Reading Single Changes in an Antibody Against a Plasmid Stabilization Protein

The target is the plasmid stabilization system protein from Calycomorphotria hydatis, and the sequence shown may be one domain of it.

Target sequence: MSYRVVFTPRAERELDQATDWWSENRDHFQAANWYIGFSDKIYGLADNPLLWPVADENDLVDFEVRQLNYGLSSHPTHRALFTVIEPDVVLVLTIRHLAQHRLTADDLDVTPN

Starting antibody, heavy and light chains, each numbered sequentially from its first residue: VH: QVQLQESGAELVRPGASVKLSCKASGYDFTKSEMNWVKQRPGQGLEWIGNIKAKDGSTNYNQKFKDKATLTVDKSSNTAYIQLSSPTSEDSAVYYCTRIHRFIFYWGQGTTLTVSA VL: DIQLTQSPALMSASPGEKVTMTCSASSSINFVYWYQQKPRSSPKPWIYLTNKLLSGVPARFSGSGSGTSYSLTISSMEAEDAATYYCQQAQSNPATFGGGTKLELK

Computed backbone of the complex, before any changes:
Amino acid sequence: MSYRVVFTPRAERELDQATDWWSENRDHFQAANWYIGFSDKIYGLADNPLLWPVADENDLVDFEVRQLNYGLSSHPTHRALFTVIEPDVVLVLTIRHLAQHRLTADDLDVTPN
Amino acid sequence: QVQLQESGAELVRPGASVKLSCKASGYDFTKSEMNWVKQRPGQGLEWIGNIKAKDGSTNYNQKFKDKATLTVDKSSNTAYIQLSSPTSEDSAVYYCTRIHRFIFYWGQGTTLTVSA
Amino acid sequence: DIQLTQSPALMSASPGEKVTMTCSASSSINFVYWYQQKPRSSPKPWIYLTNKLLSGVPARFSGSGSGTSYSLTISSMEAEDAATYYCQQAQSNPATFGGGTKLELK
Repeated sequence: MSYRVVFTPRAERELDQATDWWSENRDHFQAANWYIGFSDKIYGLADNPLLWPVADENDLVDFEVRQLNYGLSSHPTHRALFTVIEPDVVLVLTIRHLAQHRLTADDLDVTPN
Repeated sequence: QVQLQESGAELVRPGASVKLSCKASGYDFTKSEMNWVKQRPGQGLEWIGNIKAKDGSTNYNQKFKDKATLTVDKSSNTAYIQLSSPTSEDSAVYYCTRIHRFIFYWGQGTTLTVSA
Repeated sequence: DIQLTQSPALMSASPGEKVTMTCSASSSINFVYWYQQKPRSSPKPWIYLTNKLLSGVPARFSGSGSGTSYSLTISSMEAEDAATYYCQQAQSNPATFGGGTKLELK
């Protein structure tokens, strides 16, 4: 069964901001390759989202949060936090650099505005 | 509003070094790369290379590494391309262009004519 | 280097005709850019990330493709669409452009 992968507005902005970081601190070729690779990996959650590990932040909320790591090299630099919403949605909640501190519950709030 | 204002048309003799300019406004010049593109009639568009305004580091298309030198002046938000030993094959329109979030913003182009 | 080959090099269309032009890559890429250029003007960004139209680009334009095969389509030709169209890749160093498709009004 295939899931539909959906980004929150926050996760979309964070993906864009991280792409900006690569462009500003490396070059646009690396930025493009990072964006493509991470996006492809995130959209791959459509097939097997429950194979990815539960995130430490799972203790902060009453729904299951999982994580997916990615980097251009063998060392990951970023992670995506997501939750599976039955019957067929993967909701990408936030995209973070691995060096950032752990999130709070407010960072994982999916309450509509 | 992003604007890239290129220098005016140039007519030079072969071998006379020439330097073209591109003045940027409407964004933080130091957080971006400036790219240069050559266009000859019938030859299409060729990427020459880019330069980071922050530290002056460059990345050249190997085809142009012995022809073009890219520099910046951060105090005036201006990028430059210098062409060494120009020949008739260097006669072209030269564009500066800036990429931001997968969109390229182009200057108006500078026509260089190298007359024999 | 990734070579982009555009086809056809030259084409004509009457008002109202559907126009399709192609951009083939020498190796697989994930997206292309498209530019419209008219005489004495700089190339104008037209389509980015394969299928996203720049602001102000008429809805009759569309882009599609993946891997090594990409296309630009005009659903109904208008006189103002006569121009040269270029595709570009900028994910592999060096960035490269196709040779262009010149579209003329018949």

Structures and outcomes here are computed, not measured: a structure prediction model folds each design with the target, and its confidence in the interface stands in for the effect of every sequence change.

1. Problem: The parent, meaning the best design so far, is the starting antibody. Heavy-chain position 99 lies in CDR-H3, and the substitution is I99L. Up, down, or flat: predicted binding after heavy-chain I99L?

Solution: Down, by prediction, so the parent stays. In the parent, heavy-chain I99 packs against target H28. With L99, the model no longer settles on a clear placement for the side chain. Leucine and isoleucine are equally greasy and equal in size, so the difference may lie in their shape: isoleucine branches closer to the backbone.

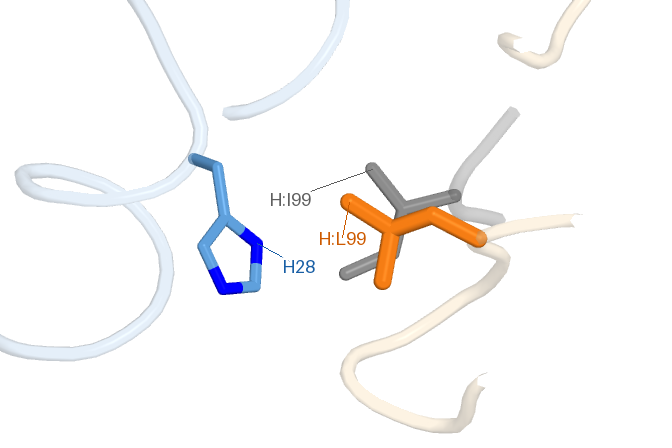
Heavy-chain I99L beside target H28, with the old side chain in gray, the new one in orange and the target residue in blue. These views use one predicted model apiece and draw its polar contacts as dashes; only those that persist from model to model count as bonds in the text.

2. Problem: Light-chain position 31 is in CDR-L1, and the substitution is F31V. Does light-chain F31V do anything to predicted binding at all?

Solution: Yes, the model expects it to strengthen binding, and the design with V31 becomes the parent. Light-chain F31 packs on target I36, and V31 packs on the same residue. The contact survives while the side chain shrinks from a large aromatic ring to a small branched one. Perhaps a compact greasy group simply suits the aliphatic I36 better than a bulky ring.

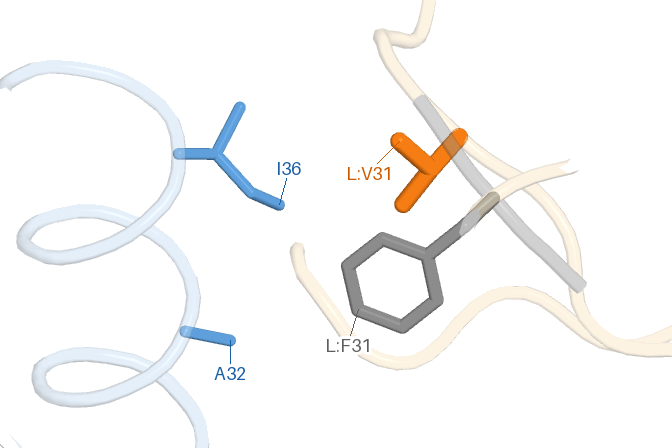
Light-chain F31V, with target residues A32 and I36 drawn.

3. Problem: Two heavy-chain substitutions arrive together, K31H + R101N. Position 31 is in CDR-H1 and position 101 in CDR-H3. Could heavy-chain K31H + R101N weaken the interaction with the target?

Solution: Yes, and by a large margin in the prediction; the parent is kept. Heavy-chain H31 still packs on target E24, as K31 does. Heavy-chain R101, however, forms salt bridges with target D16 and D20, and N101 has no steady contact with the target. Heavy-chain E33 also loses its packing on target D27. A likely reason is charge: asparagine is neutral and cannot replace arginine's pairing with two acidic residues. Since the substitutions came as a pair, their shares of the loss remain unseparated.

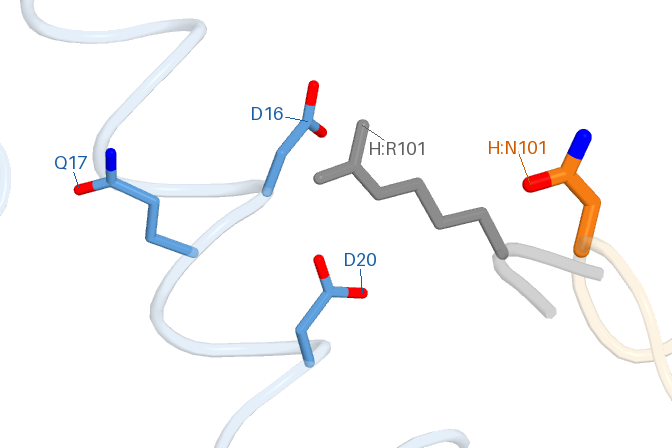
Heavy-chain R101N, with target residues D16, Q17 and D20 drawn.

4. Problem: The next design joins heavy-chain I99Y in CDR-H3 + light-chain S92F in CDR-L3. Quick sanity check on this pair: predicted gain, loss, or wash?

Solution: A wash, as far as the model can tell, and the parent carries on unchanged. Heavy-chain Y99 keeps the packing on target H28 and adds target S23. Light-chain F92 only grazes target F29 and N33, much as S92 grazes F29. Elsewhere in the heavy chain, K54 gains a hydrogen bond to target N25, N59 gains one to target D27, and E33 moves its packing from target D27 to H28. Tyrosine's aromatic ring is plausibly at home beside a histidine, but the extra contacts bring no predicted benefit, and the pair could hide opposing effects.

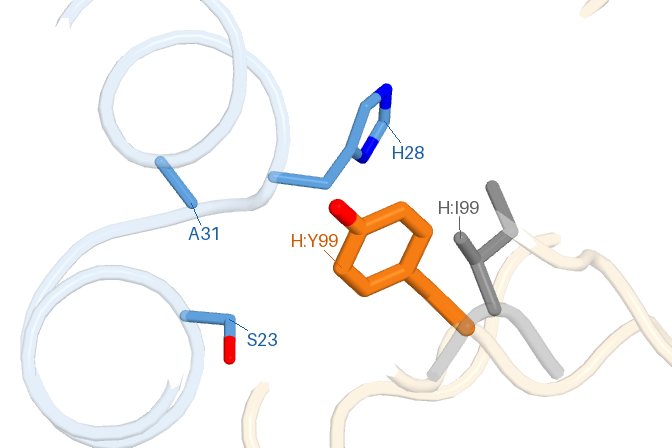
Heavy-chain I99Y, with target residues S23, H28 and A31 drawn.

5. Problem: Heavy-chain position 102 is in CDR-H3, and the substitution is F102L. True or false: heavy-chain F102L makes the antibody a weaker predicted binder of the target?

Solution: False; it is predicted to become a stronger binder, and L102 joins the parent. Heavy-chain F102 packs on target T19, A32 and Y35. L102 holds all three and adds target A31, while light-chain L49 picks up packing on target Y35. The smaller, flexible leucine may fit more closely than a rigid ring among these mostly small neighbors.

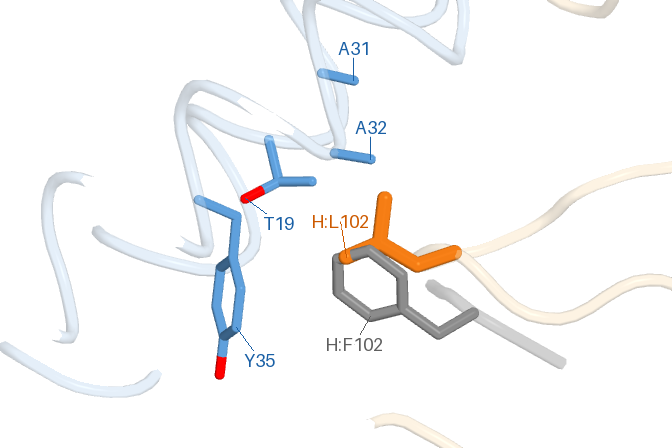
Heavy-chain F102L, with target residues T19, A31, A32 and Y35 drawn.

6. Problem: Light-chain position 91 is in CDR-L3, and the substitution is Q91N. Up, down, or flat: predicted binding after light-chain Q91N?

Solution: Down, the model suggests, and the parent holds. Light-chain Q91 has two kinds of contact with the target: hydrogen bonds to N33, one of them from its own backbone, and packing on I36. With N91, only the backbone hydrogen bond remains. Asparagine carries the same amide group on a shorter side chain, so it probably cannot reach as far.

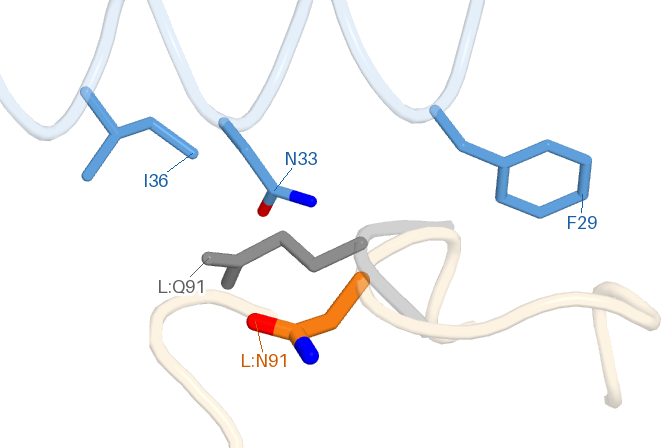
Light-chain Q91N, with target residues F29, N33 and I36 drawn.

7. Problem: Light-chain position 30 is in CDR-L1, and the substitution is N30D. Does light-chain N30D do anything to predicted binding at all?

Solution: Not really; the prediction is neutral, and the parent does not change. Light-chain N30 and D30 both pack on target I36. The one listed loss is distant, where heavy-chain E33 gives up its packing on target D27. Asparagine and aspartate are nearly the same size, and I36 has no charge to answer the new negative one, which may be why so little happens.

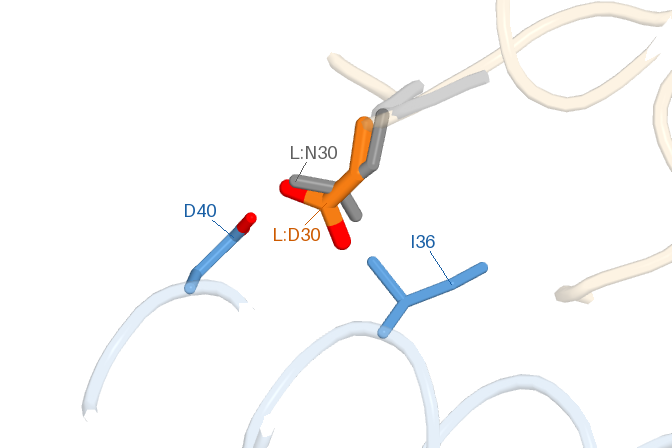
Light-chain N30D, with target residues I36 and D40 drawn.

8. Problem: Light-chain position 54 is in CDR-L2, and the substitution is L54A. Could light-chain L54A weaken the interaction with the target?

Solution: Yes, it likely does, according to the model, and the parent is retained. Neither L54 nor A54 has a steady contact with the target. The only recorded shift is in heavy-chain E33, which swaps packing on target D27 for packing on target H28. These contacts do not explain the predicted loss.

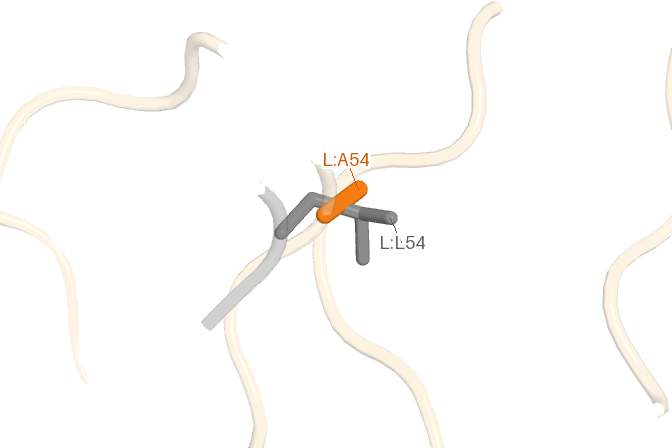
Light-chain L54A, with no target residue close enough to be drawn.

9. Problem: Two neighboring CDR-L3 substitutions are combined, light-chain A90L + Q91N. Quick sanity check on the pair: predicted gain, loss, or wash?

Solution: A predicted loss, so the parent remains. Light-chain A90 packs on target H28, whereas L90 packs on target F29. N91 again keeps only its backbone hydrogen bond to target N33, without the packing on I36. Light-chain N30 gains a hydrogen bond to target N33, and heavy-chain E33 loses target D27. Q91N alone was already predicted to hurt, and the shorter amide may be the problem here too; what A90L adds cannot be told.

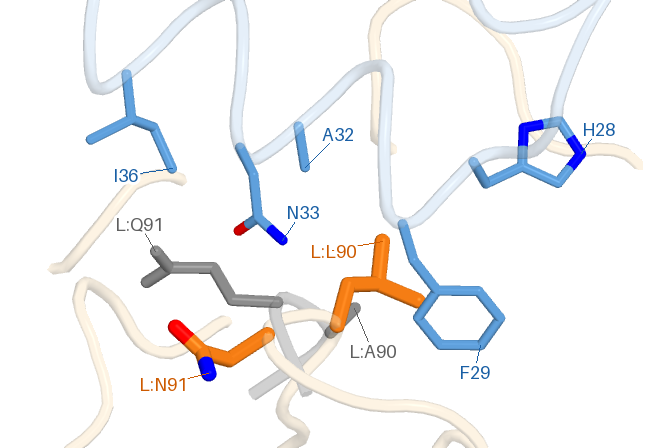
Light-chain A90L + Q91N, with target residues H28, F29, A32, N33 and I36 drawn.

10. Problem: Heavy-chain position 52 is in CDR-H2, and the substitution is K52R. True or false: heavy-chain K52R makes the antibody a weaker predicted binder of the target?

Solution: False; predicted binding barely shifts, and the parent goes forward as before. The side chain of heavy-chain K52 hydrogen-bonds to the backbone of target R26. R52 does the same, reaches the backbone of target S23 and E24 as well, and packs on R26. Both side chains are long and positively charged, so the swap probably preserves the essentials. More listed contacts do not guarantee a better prediction.

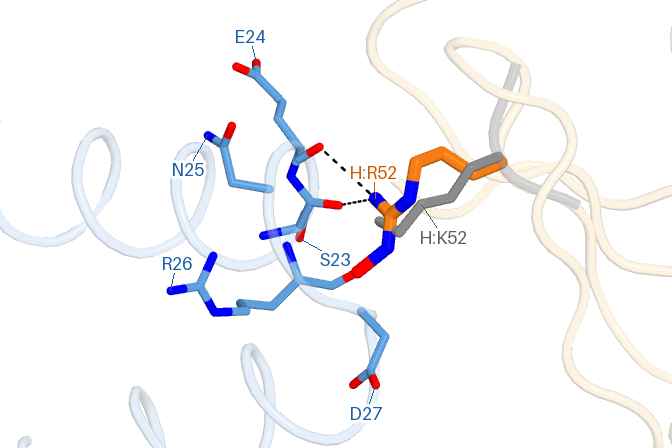
Heavy-chain K52R, with target residues S23, E24, N25, R26 and D27 drawn.

11. Problem: Light-chain position 94 is in CDR-L3, and the substitution is P94Y. Up, down, or flat: predicted binding after light-chain P94Y?

Solution: Down, and steeply, in the model's estimate; the parent is untouched. Light-chain P94 and Y94 each make only slight contact with target F29. The damage shows in the neighbors: light-chain Q91 loses a hydrogen bond to target N33 and its packing on I36, and light-chain A95 loses its packing on F29. Tyrosine is much larger than proline, and its bulk may disturb the loop around it.

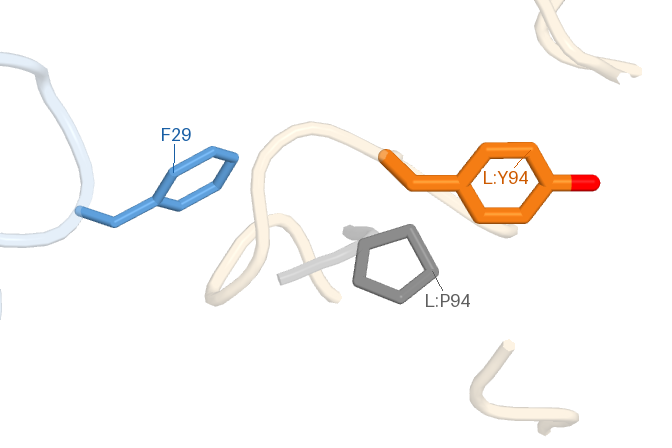
Light-chain P94Y, with target residue F29 drawn.

12. Problem: Light-chain position 92, also in CDR-L3, takes the substitution S92I. Does light-chain S92I do anything to predicted binding at all?

Solution: Not really; it comes out neutral in the prediction, and the parent stands. Light-chain S92 meets target F29 only at the margin, and so does I92. A greasy side chain might be expected to favor an aromatic neighbor, but at the edge of the contact there is probably too little touching for polarity to matter.

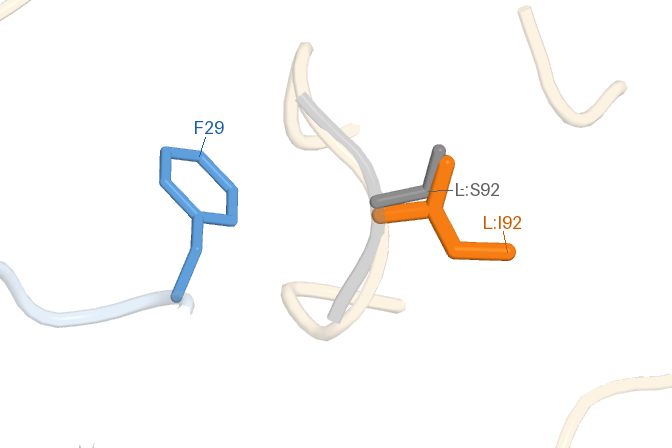
Light-chain S92I, with target residue F29 drawn.

13. Problem: Two more CDR-L3 substitutions are paired, light-chain A90F + N93T. Could this pair weaken the interaction with the target?

Solution: Yes, the model expects weaker binding, and the parent is not replaced. Light-chain A90 packs on target H28, but F90 packs on target A32 instead. T93 keeps N93's packing on target F29. Nearby, light-chain Q91 loses a hydrogen bond to target N33, and heavy-chain L102 loses target A31. The large ring at 90 may crowd its surroundings, though the pairing leaves the blame undivided.

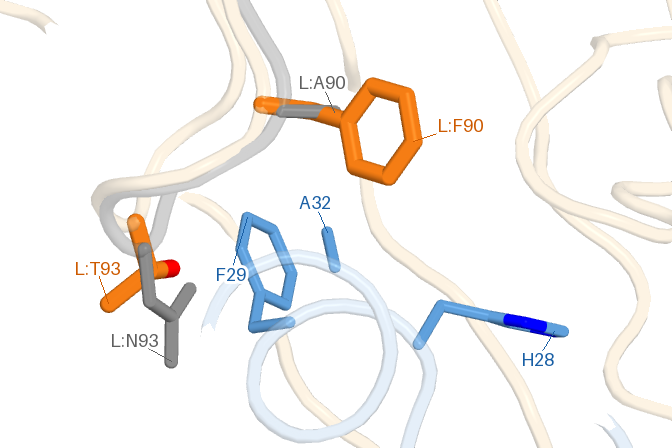
Light-chain A90F + N93T, with target residues H28, F29 and A32 drawn.

14. Problem: Heavy-chain position 104 is at the end of CDR-H3, and the substitution is F104V. Quick sanity check on heavy-chain F104V: predicted gain, loss, or wash?

Solution: A wash in the prediction, with the parent carried on. Heavy-chain F104 has only a faint contact with target H28, and V104 has no steady one. Around it, heavy-chain W47 gains packing on target H28 and light-chain Q91 on target N33, while heavy-chain R101 loses packing on target D20 and L102 loses T19 and A31. A side chain that contributes so little contact can probably shrink at little cost.

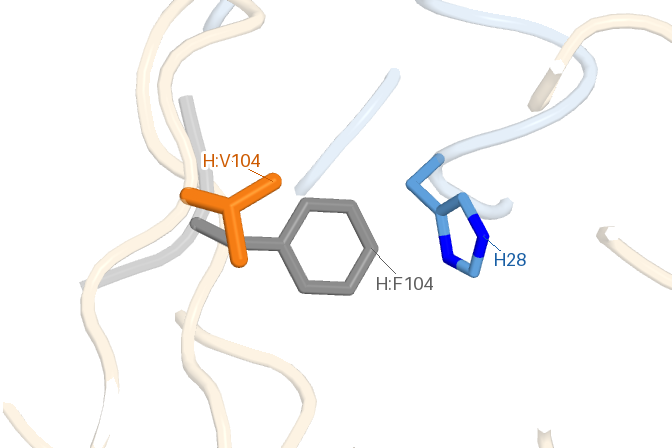
Heavy-chain F104V, with target residue H28 drawn.

15. Problem: Two heavy-chain substitutions come together, N35D in CDR-H1 + I99V in CDR-H3. True or false: heavy-chain N35D + I99V makes the antibody a weaker predicted binder of the target?

Solution: False; the model predicts a stronger binder, and both substitutions enter the parent. Heavy-chain N35 has no steady target contact, while D35 packs on target H28 and hydrogen-bonds to it. V99 keeps I99's packing on H28. Heavy-chain E33 also gains packing on H28, and L102 gains target I36 but gives up T19 and A31; R101 loses packing on target D20. An acidic side chain is a natural partner for histidine, which may favor D35, but this design alone cannot divide the credit.

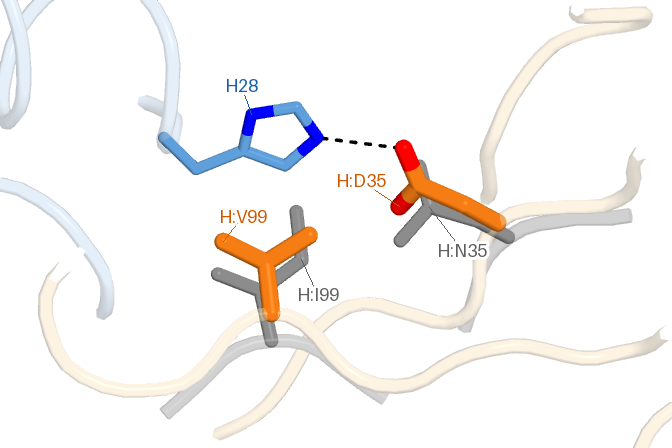
Heavy-chain N35D + I99V, with target residue H28 drawn.

16. Problem: Heavy-chain position 35 is revisited on its own, and the substitution is D35T. Up, down, or flat: predicted binding after heavy-chain D35T?

Solution: Down, on the model's reckoning, so D35 stays in the parent. Heavy-chain D35 packs on target H28 and hydrogen-bonds to it; T35 is left with a marginal touch. Heavy-chain N50 also loses its hydrogen bond to H28, and L102 trades target I36 for T19. New hydrogen bonds from heavy-chain E33 to H28 and from K54 to target N25 do not rescue the prediction. Threonine is smaller and uncharged, so it likely makes a poorer partner for histidine.

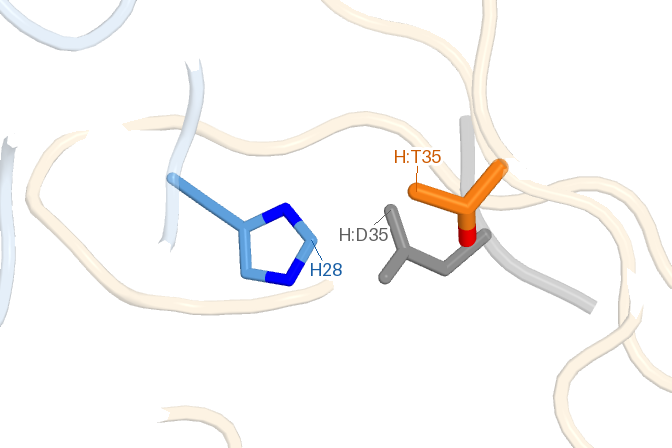
Heavy-chain D35T, with target residue H28 drawn.

17. Problem: Heavy-chain position 102 also returns, with the substitution L102W. Does heavy-chain L102W do anything to predicted binding at all?

Solution: Yes, it is predicted to weaken it, and the parent is kept. Heavy-chain L102 packs on target A32, Y35 and I36. W102 keeps Y35 and gains T19, but loses A32 and I36. Tryptophan's broad ring system is probably too bulky for the space leucine fills.

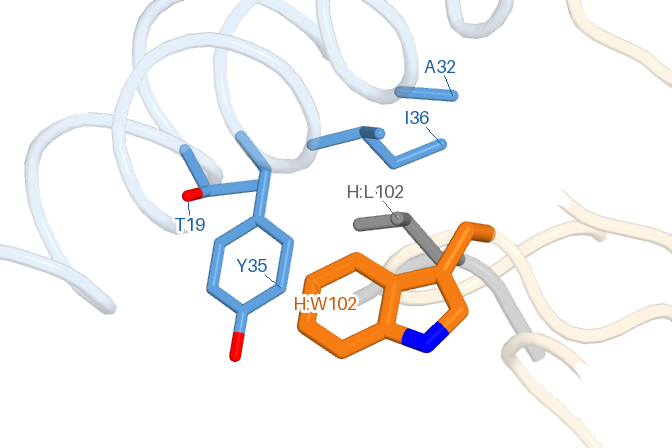
Heavy-chain L102W, with target residues T19, A32, Y35 and I36 drawn.

The best design overall is therefore the parent left standing, with light-chain F31V and heavy-chain F102L, N35D and I99V. It is predicted to be far better than the starting antibody, though whether it truly binds is unknown.

Final antibody, heavy and light chains: VH: QVQLQESGAELVRPGASVKLSCKASGYDFTKSEMDWVKQRPGQGLEWIGNIKAKDGSTNYNQKFKDKATLTVDKSSNTAYIQLSSPTSEDSAVYYCTRVHRLIFYWGQGTTLTVSA VL: DIQLTQSPALMSASPGEKVTMTCSASSSINVVYWYQQKPRSSPKPWIYLTNKLLSGVPARFSGSGSGTSYSLTISSMEAEDAATYYCQQAQSNPATFGGGTKLELK

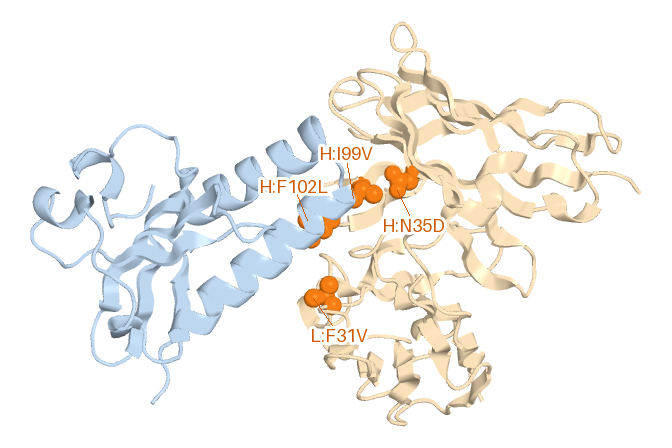
The whole final complex, with the target in pale blue, the antibody in pale orange and the side chains that differ from the start as orange spheres.

What this target wants from a binder

The predictions favor a binder that matches a helical surface with acidic, histidine and greasy patches. Against target D16 and D20, they favor a positive charge, supplied by heavy-chain R101. Losing it coincided with a large predicted drop, although K31H was changed too. Heavy-chain position 52 works with either lysine or arginine, both long and positive.

Around target H28, aspartate at heavy-chain position 35 is favored over threonine. Its advantage over asparagine is less certain, because I99V came with it. At heavy-chain position 99, valine and isoleucine both pack on H28, leucine is disfavored, and tyrosine was neutral in a pair.

Against target A32, Y35 and I36, the predictions favor medium or small aliphatic side chains: leucine at heavy-chain position 102, over both phenylalanine and tryptophan, and valine at light-chain position 31, over phenylalanine. At light-chain position 91, glutamine's reach to target N33 and I36 is worth keeping; asparagine falls short.

Near target F29, tyrosine at light-chain position 94 is best avoided. Larger residues at light-chain position 90 appeared only in losing pairs, so caution there is sensible but unproven. Light-chain L54 is also better left alone, for reasons the contacts do not show. Light-chain positions 30 and 92 and heavy-chain position 104 tolerated the changes tried, so they offer freedom more than predicted gain.